# Nanobody replacements at the sheet and helix surface of PhnG

The surface this nanobody covers is formed by β-strands and a helix near the target's N terminus, and it offers hydrophobic side chains, arginines and exposed backbone groups. The target is PhnG, a subunit of alpha-D-ribose 1-methylphosphonate 5-triphosphate synthase, from an unclassified Halodesulfovibrio. All structures and effects on binding described here are computed, not measured.

Target sequence: MNQIPIENRQHWMSVLARTPLADIQAAWGTVSDKPEYTFLRQPETGLVMIHARTNGSGSPFSMGEMTLTRCAVTINNTVGHAYIAGRDKHHAELAAVFDGLLQDPTHNALLTETVIAPLEQKLTEQQQIKAKQVASTRVDFFTMVRGED

Starting nanobody (VHH): EVQLQASGGGLVQAGGSLRLSCAASGRTSSIGRMAWFRQAPGKEREFVTAINLYDGSTSYTDSVKGRFTISRDNAKNTVYLEMNSLKPEDTAVYYCATSPLLYPKNIRPESLYDYWGQGTQVTVSS

A model of the two together, with the target as the first chain:
Amino acid sequence: MNQIPIENRQHWMSVLARTPLADIQAAWGTVSDKPEYTFLRQPETGLVMIHARTNGSGSPFSMGEMTLTRCAVTINNTVGHAYIAGRDKHHAELAAVFDGLLQDPTHNALLTETVIAPLEQKLTEQQQIKAKQVASTRVDFFTMVRGED
Amino acid sequence: EVQLQASGGGLVQAGGSLRLSCAASGRTSSIGRMAWFRQAPGKEREFVTAINLYDGSTSYTDSVKGRFTISRDNAKNTVYLEMNSLKPEDTAVYYCATSPLLYPKNIRPESLYDYWGQGTQVTVSS
């Protein structure tokens, strides 16, 4: 089994989560021979607790709530996961599908070049305006971590 | 699909010891952490301990530090909880649970524990 570094997966999951749905849909439209997949977890929207100081709080505490949509799909022997801020079930589904495909070494290089890299470039350009403003809470949410406290 | 089987509970006198096991089967490659939670009668479920399956790091709630030890056997997809110096307040149903390999940094992990075992009863008599 070829091994794709986990840092690469952390990266593409973050790009997929931050990308507007319209851009992910356009990228999906460019994929030839779309694979069959099944849901391990149907797209599901719910409230989650977060570890952040809420805006306007006078005390630091590890609690706050946000809306999150989760999805997991099985593609062949691989599971793709997605975590999307908000209620967009289609975004979560497509992000999970791309996560699953990117874990396959036979698809990783092509999809990285044709999907992930272009999406990241577009995000960087759009974030040029936001770089003049600090958006630390959003950055913290889209940083993926590996099973740590 | 991940299935978890917790075992090893029982009745023990205060000061005694028990060892719990949680075996995972199914699609285990997506598991990042395995954890133990407990729920005493009339109380909310609380976190006890967790182990990161990749670097072996552990965390413990304060009330069990120094008495409980979590460990793993990755070849068997199993984690163990060694419980020593047991107290009546440790009486609870103990549940094992898993969290995903990757998740957003600022989310509390108990919101993401997806798969849960059936639990095993631990009763500590005085």

Numbering is sequential along each chain and follows no antibody scheme. The starting interface rests on CDR3. Binder L101 and L102 lie against the helix, while Y103, P104 and L112 gather around target Y83. Binder N106 and R108 form backbone hydrogen bonds with target H51 and M49, and binder D114 makes salt bridges with target R41 and R70. Each candidate is built from the running best and compared with it.

## 1. N106→R

The CDR3 replacement N106→R is disfavored by the calculation. The asparagine pairs its backbone with that of target H51, whereas the arginine candidate has no reliable modelled pose. Arginine has the same backbone groups, so its length or charge may be the difficulty. The starting design remains the running best.

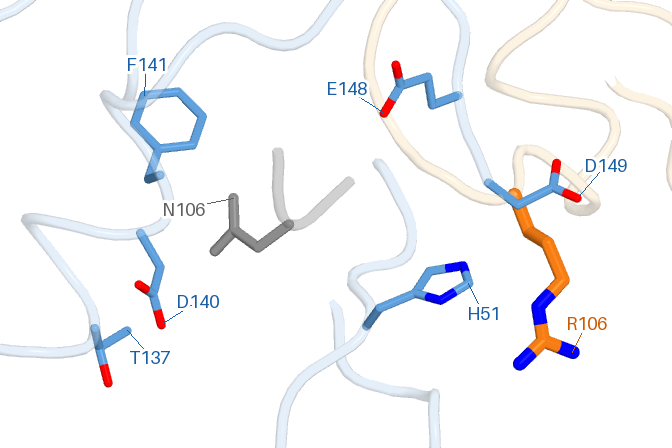
N106→R overlaid on the earlier pose, with the old side chain in gray, the new one in orange and target residues, including H51, D140 and F141, in blue. Each close-up shows one of several predicted models, with close polar atoms joined by dashes; the description keeps to bonds found in a majority of the models.

## 2. P100→S

The calculation disfavors P100→S in CDR3, and proline stays. It only grazes target R70 and Y83, yet the serine candidate cannot be placed with confidence. Such light contact explains little; the ring may matter by restricting the loop's shape.

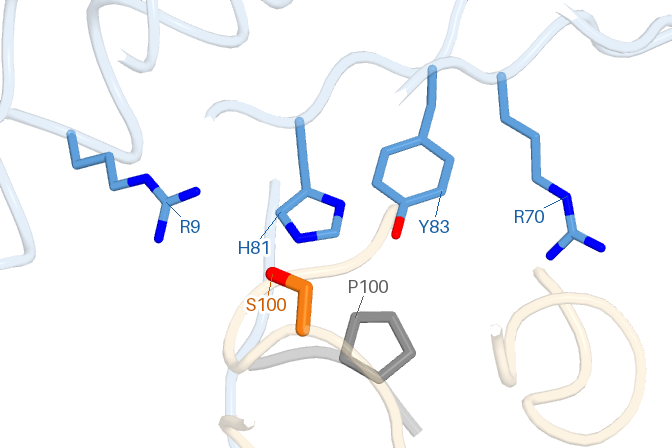
P100→S with target R9, R70, H81 and Y83.

## 3. Y54→D

Y54→D, in CDR2, is strongly favored and becomes the running best. The tyrosine has no lasting contact, but the aspartate lies against R146 in the target's C-terminal tail and forms a salt bridge with it. Binder D55 also gains a salt bridge to that arginine, and binder L101 now packs against it. Neighboring carboxylates plausibly make an acidic site that holds the tail.

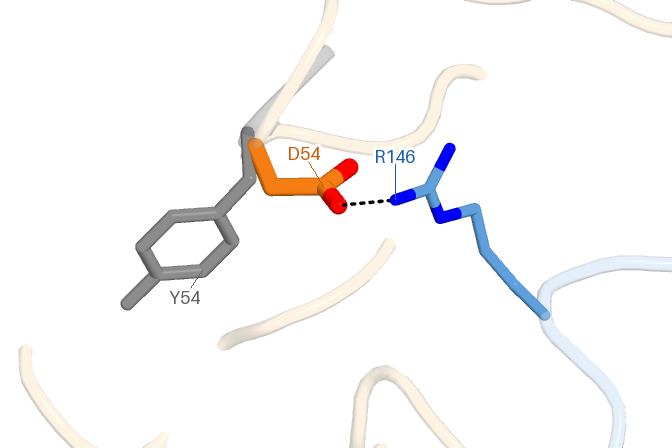
Y54→D beside target R146, with the old binder overlaid on the new pose.

## 4. R108→N

The candidate carrying R108→N in CDR3 is strongly disfavored and is set aside. Arginine pairs with the backbone of target M49, rests against target M49 and H51, and hydrogen-bonds to target S62. With asparagine, no dependable pose emerges. A shorter side chain may support the strand pairing less well in this version of the binder.

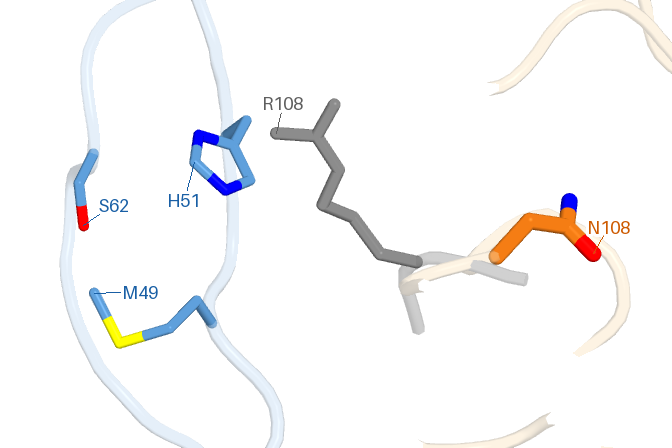
R108→N with target M49, H51 and S62.

## 5. Y103→I

The calculation favors Y103→I in CDR3, which joins D54 in the running best. The tyrosine contacts target Y83, V145 and G147 and hydrogen-bonds to the backbone at target V145 and E148. Isoleucine keeps just the V145 backbone pairing and the G147 contact. Elsewhere, binder R33 gains a hydrogen bond to the backbone of target G147, while binder L102 loses its backbone bond to target Y83. A β-branched residue suits an extended backbone, which may help the loop lie along the tail.

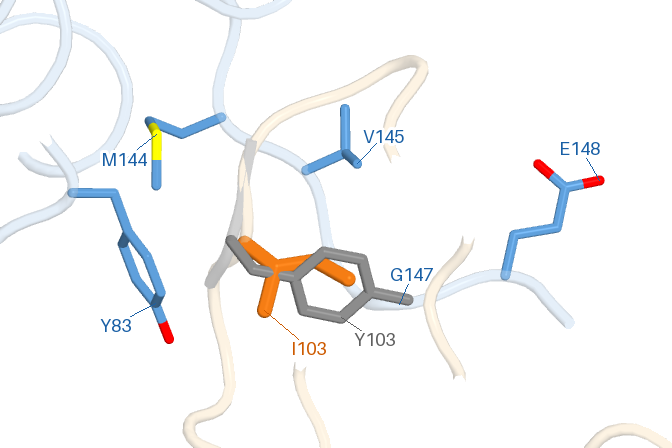
Y103→I among target Y83, M144, V145, G147 and E148.

## 6. R108→D

R108→D is strongly disfavored, leaving the running best unchanged. Here the arginine pairs with the target M49 backbone, packs against target M49 and H51, and hydrogen-bonds to the latter. The aspartate candidate yields no trustworthy pose. Length and charge change together, so this comparison cannot separate their effects.

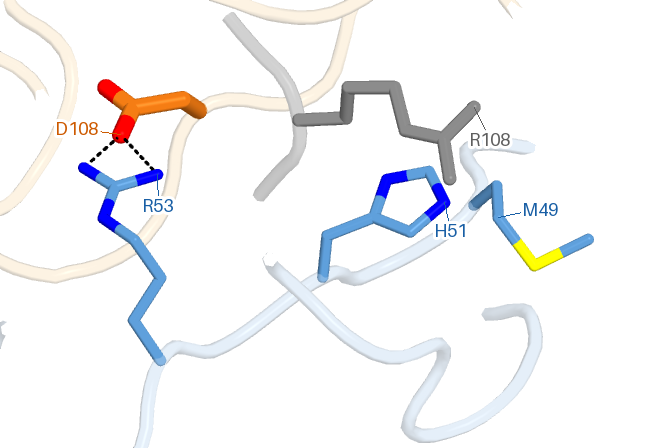
R108→D near target M49, H51 and R53.

## 7. S59→P

The calculation is indifferent to S59→P in CDR2, so the running best keeps serine. That serine has no persistent target partner, while proline reaches target E148. The added contact with the tail brings no evident predicted benefit on its own.

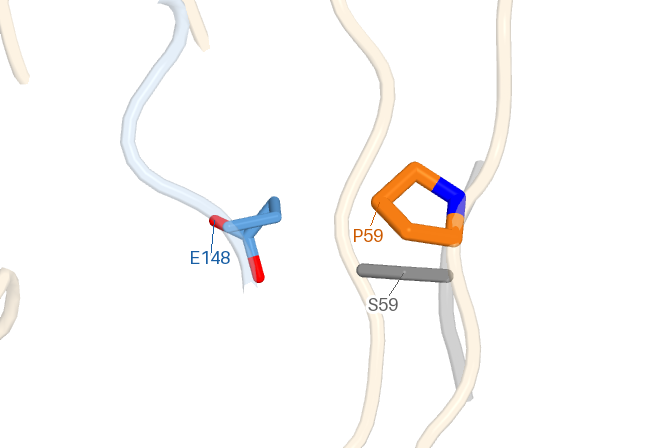
S59→P beside target E148.

## 8. S111→A

S111→A in CDR3 is neither favored nor disfavored, and it is not carried forward. Serine sits against target V48; alanine instead uses its backbone to hydrogen-bond with target R70. The serine hydroxyl appears dispensable in this setting.

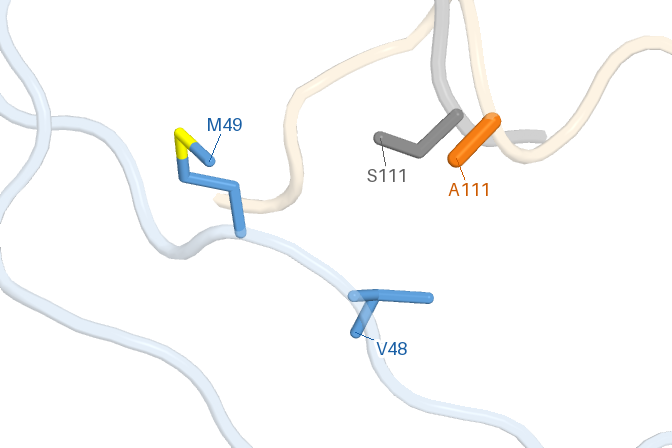
S111→A with target V48 and M49.

## 9. D54→E/K105→Y/S111→W

The calculation strongly disfavors D54→E/K105→Y/S111→W, and none of these replacements is kept. In CDR2, glutamate loses the salt bridge that aspartate makes with target R146. In CDR3, tyrosine preserves the lysine's backbone pairing with target T143 and its packing against target T143 and V145, and adds target D140. Tryptophan spreads from target V48 onto G46, L68 and R70, with a backbone hydrogen bond to that arginine.

Meanwhile, binder N52 loses contact with target R146, binder L102 leaves target V145, and binder D114 loses its salt bridge to target R70. The extra aromatic packing apparently fails to offset these losses, though no single replacement can be blamed.

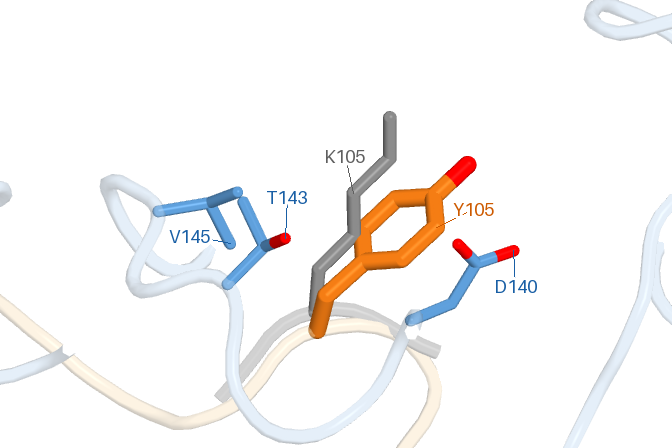
K105→Y with target D140, T143 and V145.

## 10. P100→Y

P100→Y is strongly disfavored, so proline again stays. In the running best it rests against target H81, while the tyrosine candidate finds no convincing placement. Both a small polar residue and a large aromatic one fare worse here, suggesting that proline's backbone constraint matters more than side-chain size.

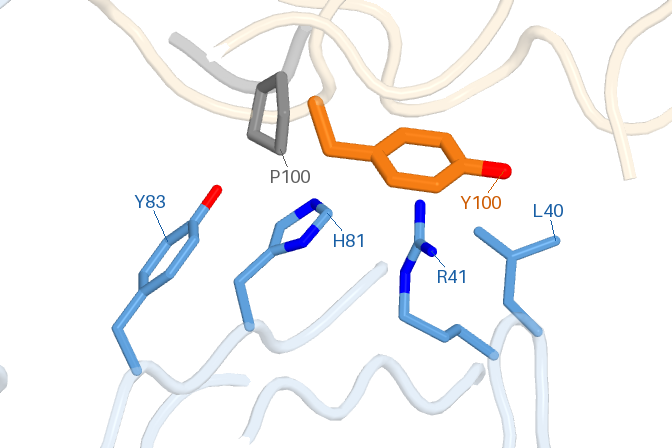
P100→Y overlaid on the earlier pose, with target L40, R41, H81 and Y83.

## 11. L112→D

With L112→D in CDR3, the candidate is heavily disfavored and is dropped. Leucine packs against target R70 and Y83, and the modelled pose becomes uncertain with aspartate. A nearby arginine might seem to invite an acid, but this site probably needs nonpolar bulk, and burying a carboxylate is costly.

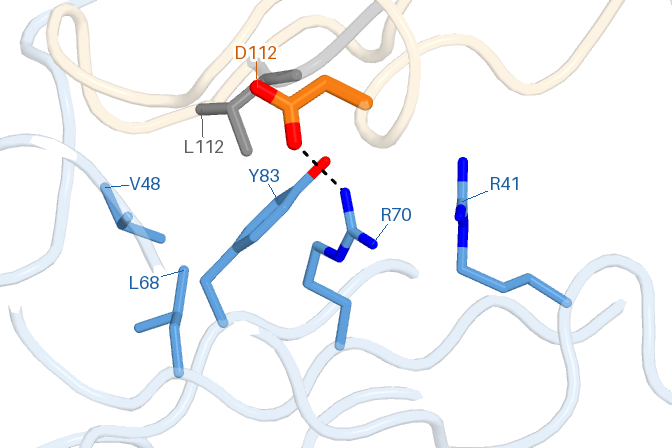
L112→D among target R41, V48, L68, R70 and Y83.

## 12. R108→K

R108→K leaves the calculation's verdict essentially unchanged, and arginine stays in the running best. Lysine retains the backbone pairing with target M49 and the packing against target M49 and H51. It lacks the hydrogen bond to H51, which therefore seems to contribute little.

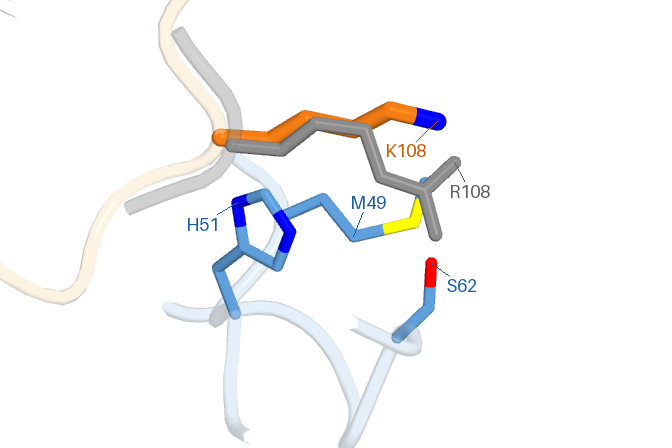
R108→K with target M49, H51 and S62.

## 13. S59→P/R108→D/S111→A

The combination S59→P/R108→D/S111→A is favored by the calculation and becomes the running best. Proline contacts target E148 and D149, where serine has no steady partner. Aspartate keeps the arginine's backbone pairing with target M49 and its packing against target M49 and H51, without the H51 hydrogen bond. Alanine only brushes target V48 and R70, in place of serine's packing against V48.

Target E148 also gains a salt bridge with binder R33, a hydrogen bond with binder Y113 and contact with the binder's framework residue F47. In exchange, F47 leaves target D149, and binder L102 leaves target R146.

Separately, R108→D is strongly disfavored and the other replacements are neutral, so their effects do not simply add. Closer engagement of target E148 may account for the gain, but the contacts do not explain why aspartate is now tolerated.

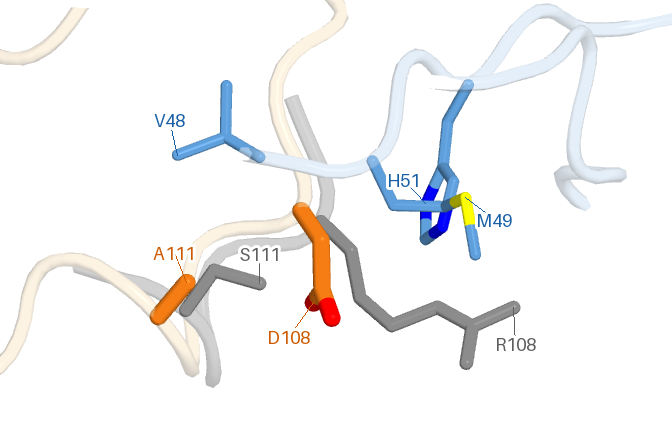
R108→D/S111→A with target V48, M49 and H51.

## 14. I107→L

The calculation strongly disfavors I107→L in CDR3, and isoleucine is retained. It lies against target V48 and M66, between binder residues that pair with the target strand. The leucine candidate has no reliable pose. Since the side chains match in size and are both hydrophobic, the position of the branch probably matters for packing or backbone shape.

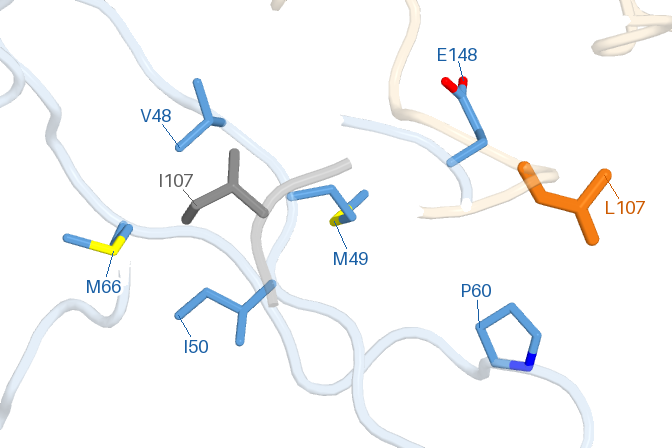
I107→L overlaid on the earlier pose, with target residues including V48, M49, I50 and M66.

## 15. P104→G

P104→G in CDR3 is disfavored by a wide margin, and the running best stands. Proline touches both target Y83 on the sheet and target M144 in the tail, whereas the glycine candidate cannot be positioned dependably. Glycine removes the ring and frees the backbone, and either change could unsettle the loop.

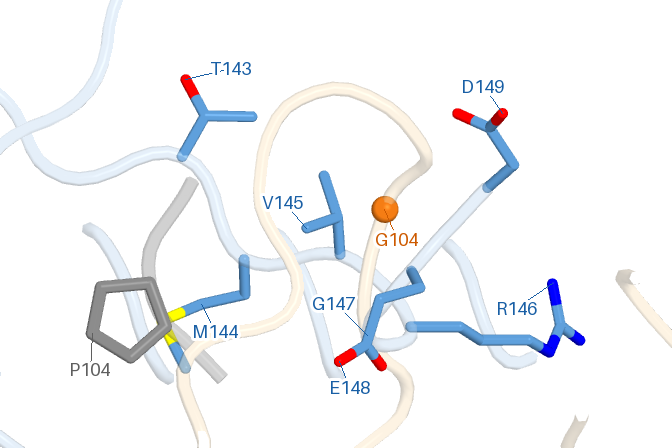
P104→G alongside the target tail from T143 to D149.

## The overall best design

The best design carries Y54→D/S59→P/Y103→I/R108→D/S111→A. The calculation strongly favors it over the start, and its interface is predicted with confidence.

Final sequence: EVQLQASGGGLVQAGGSLRLSCAASGRTSSIGRMAWFRQAPGKEREFVTAINLDDGSTPYTDSVKGRFTISRDNAKNTVYLEMNSLKPEDTAVYYCATSPLLIPKNIDPEALYDYWGQGTQVTVSS

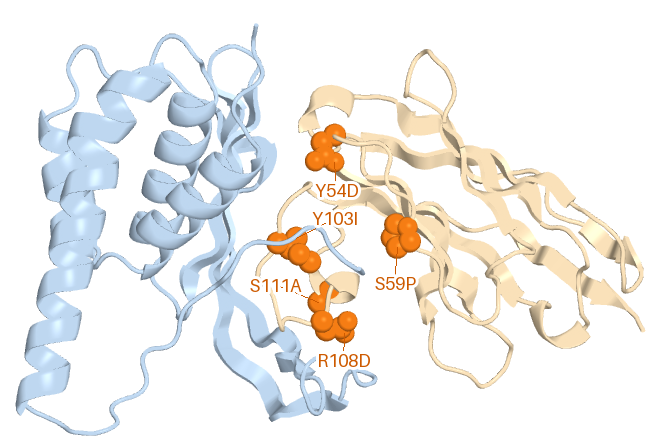
The whole final complex, with the target in pale blue, the binder in pale orange and the side chains that differ from the start as orange spheres.

## What this target wants from a binder

The predictions favor a CDR3 that pairs its backbone with both the target strand, at M49 and H51, and the target tail, at T143 and V145. Hydrophobic side chains support it: binder L102 against the helix, I107 against target V48 and M66, and L112 against target R70 and Y83. Isoleucine is preferred to tyrosine at binder position 103, and proline is preferred at 100 and 104.

Around this core, the favored models match charges. Binder D54 and D55 meet target R146, binder R33 meets target E148, and binder D114 meets target R41 and R70, though of these only position 54 is varied here. Binder position 108 accepts arginine or lysine, while aspartate is favored only alongside P59 and A111.

The predictions argue against replacing binder P100 or P104, putting arginine at 106 or aspartate at 112, or shifting the branch at 107. They also give no support to adding aromatic bulk in a combination that sacrifices salt bridges.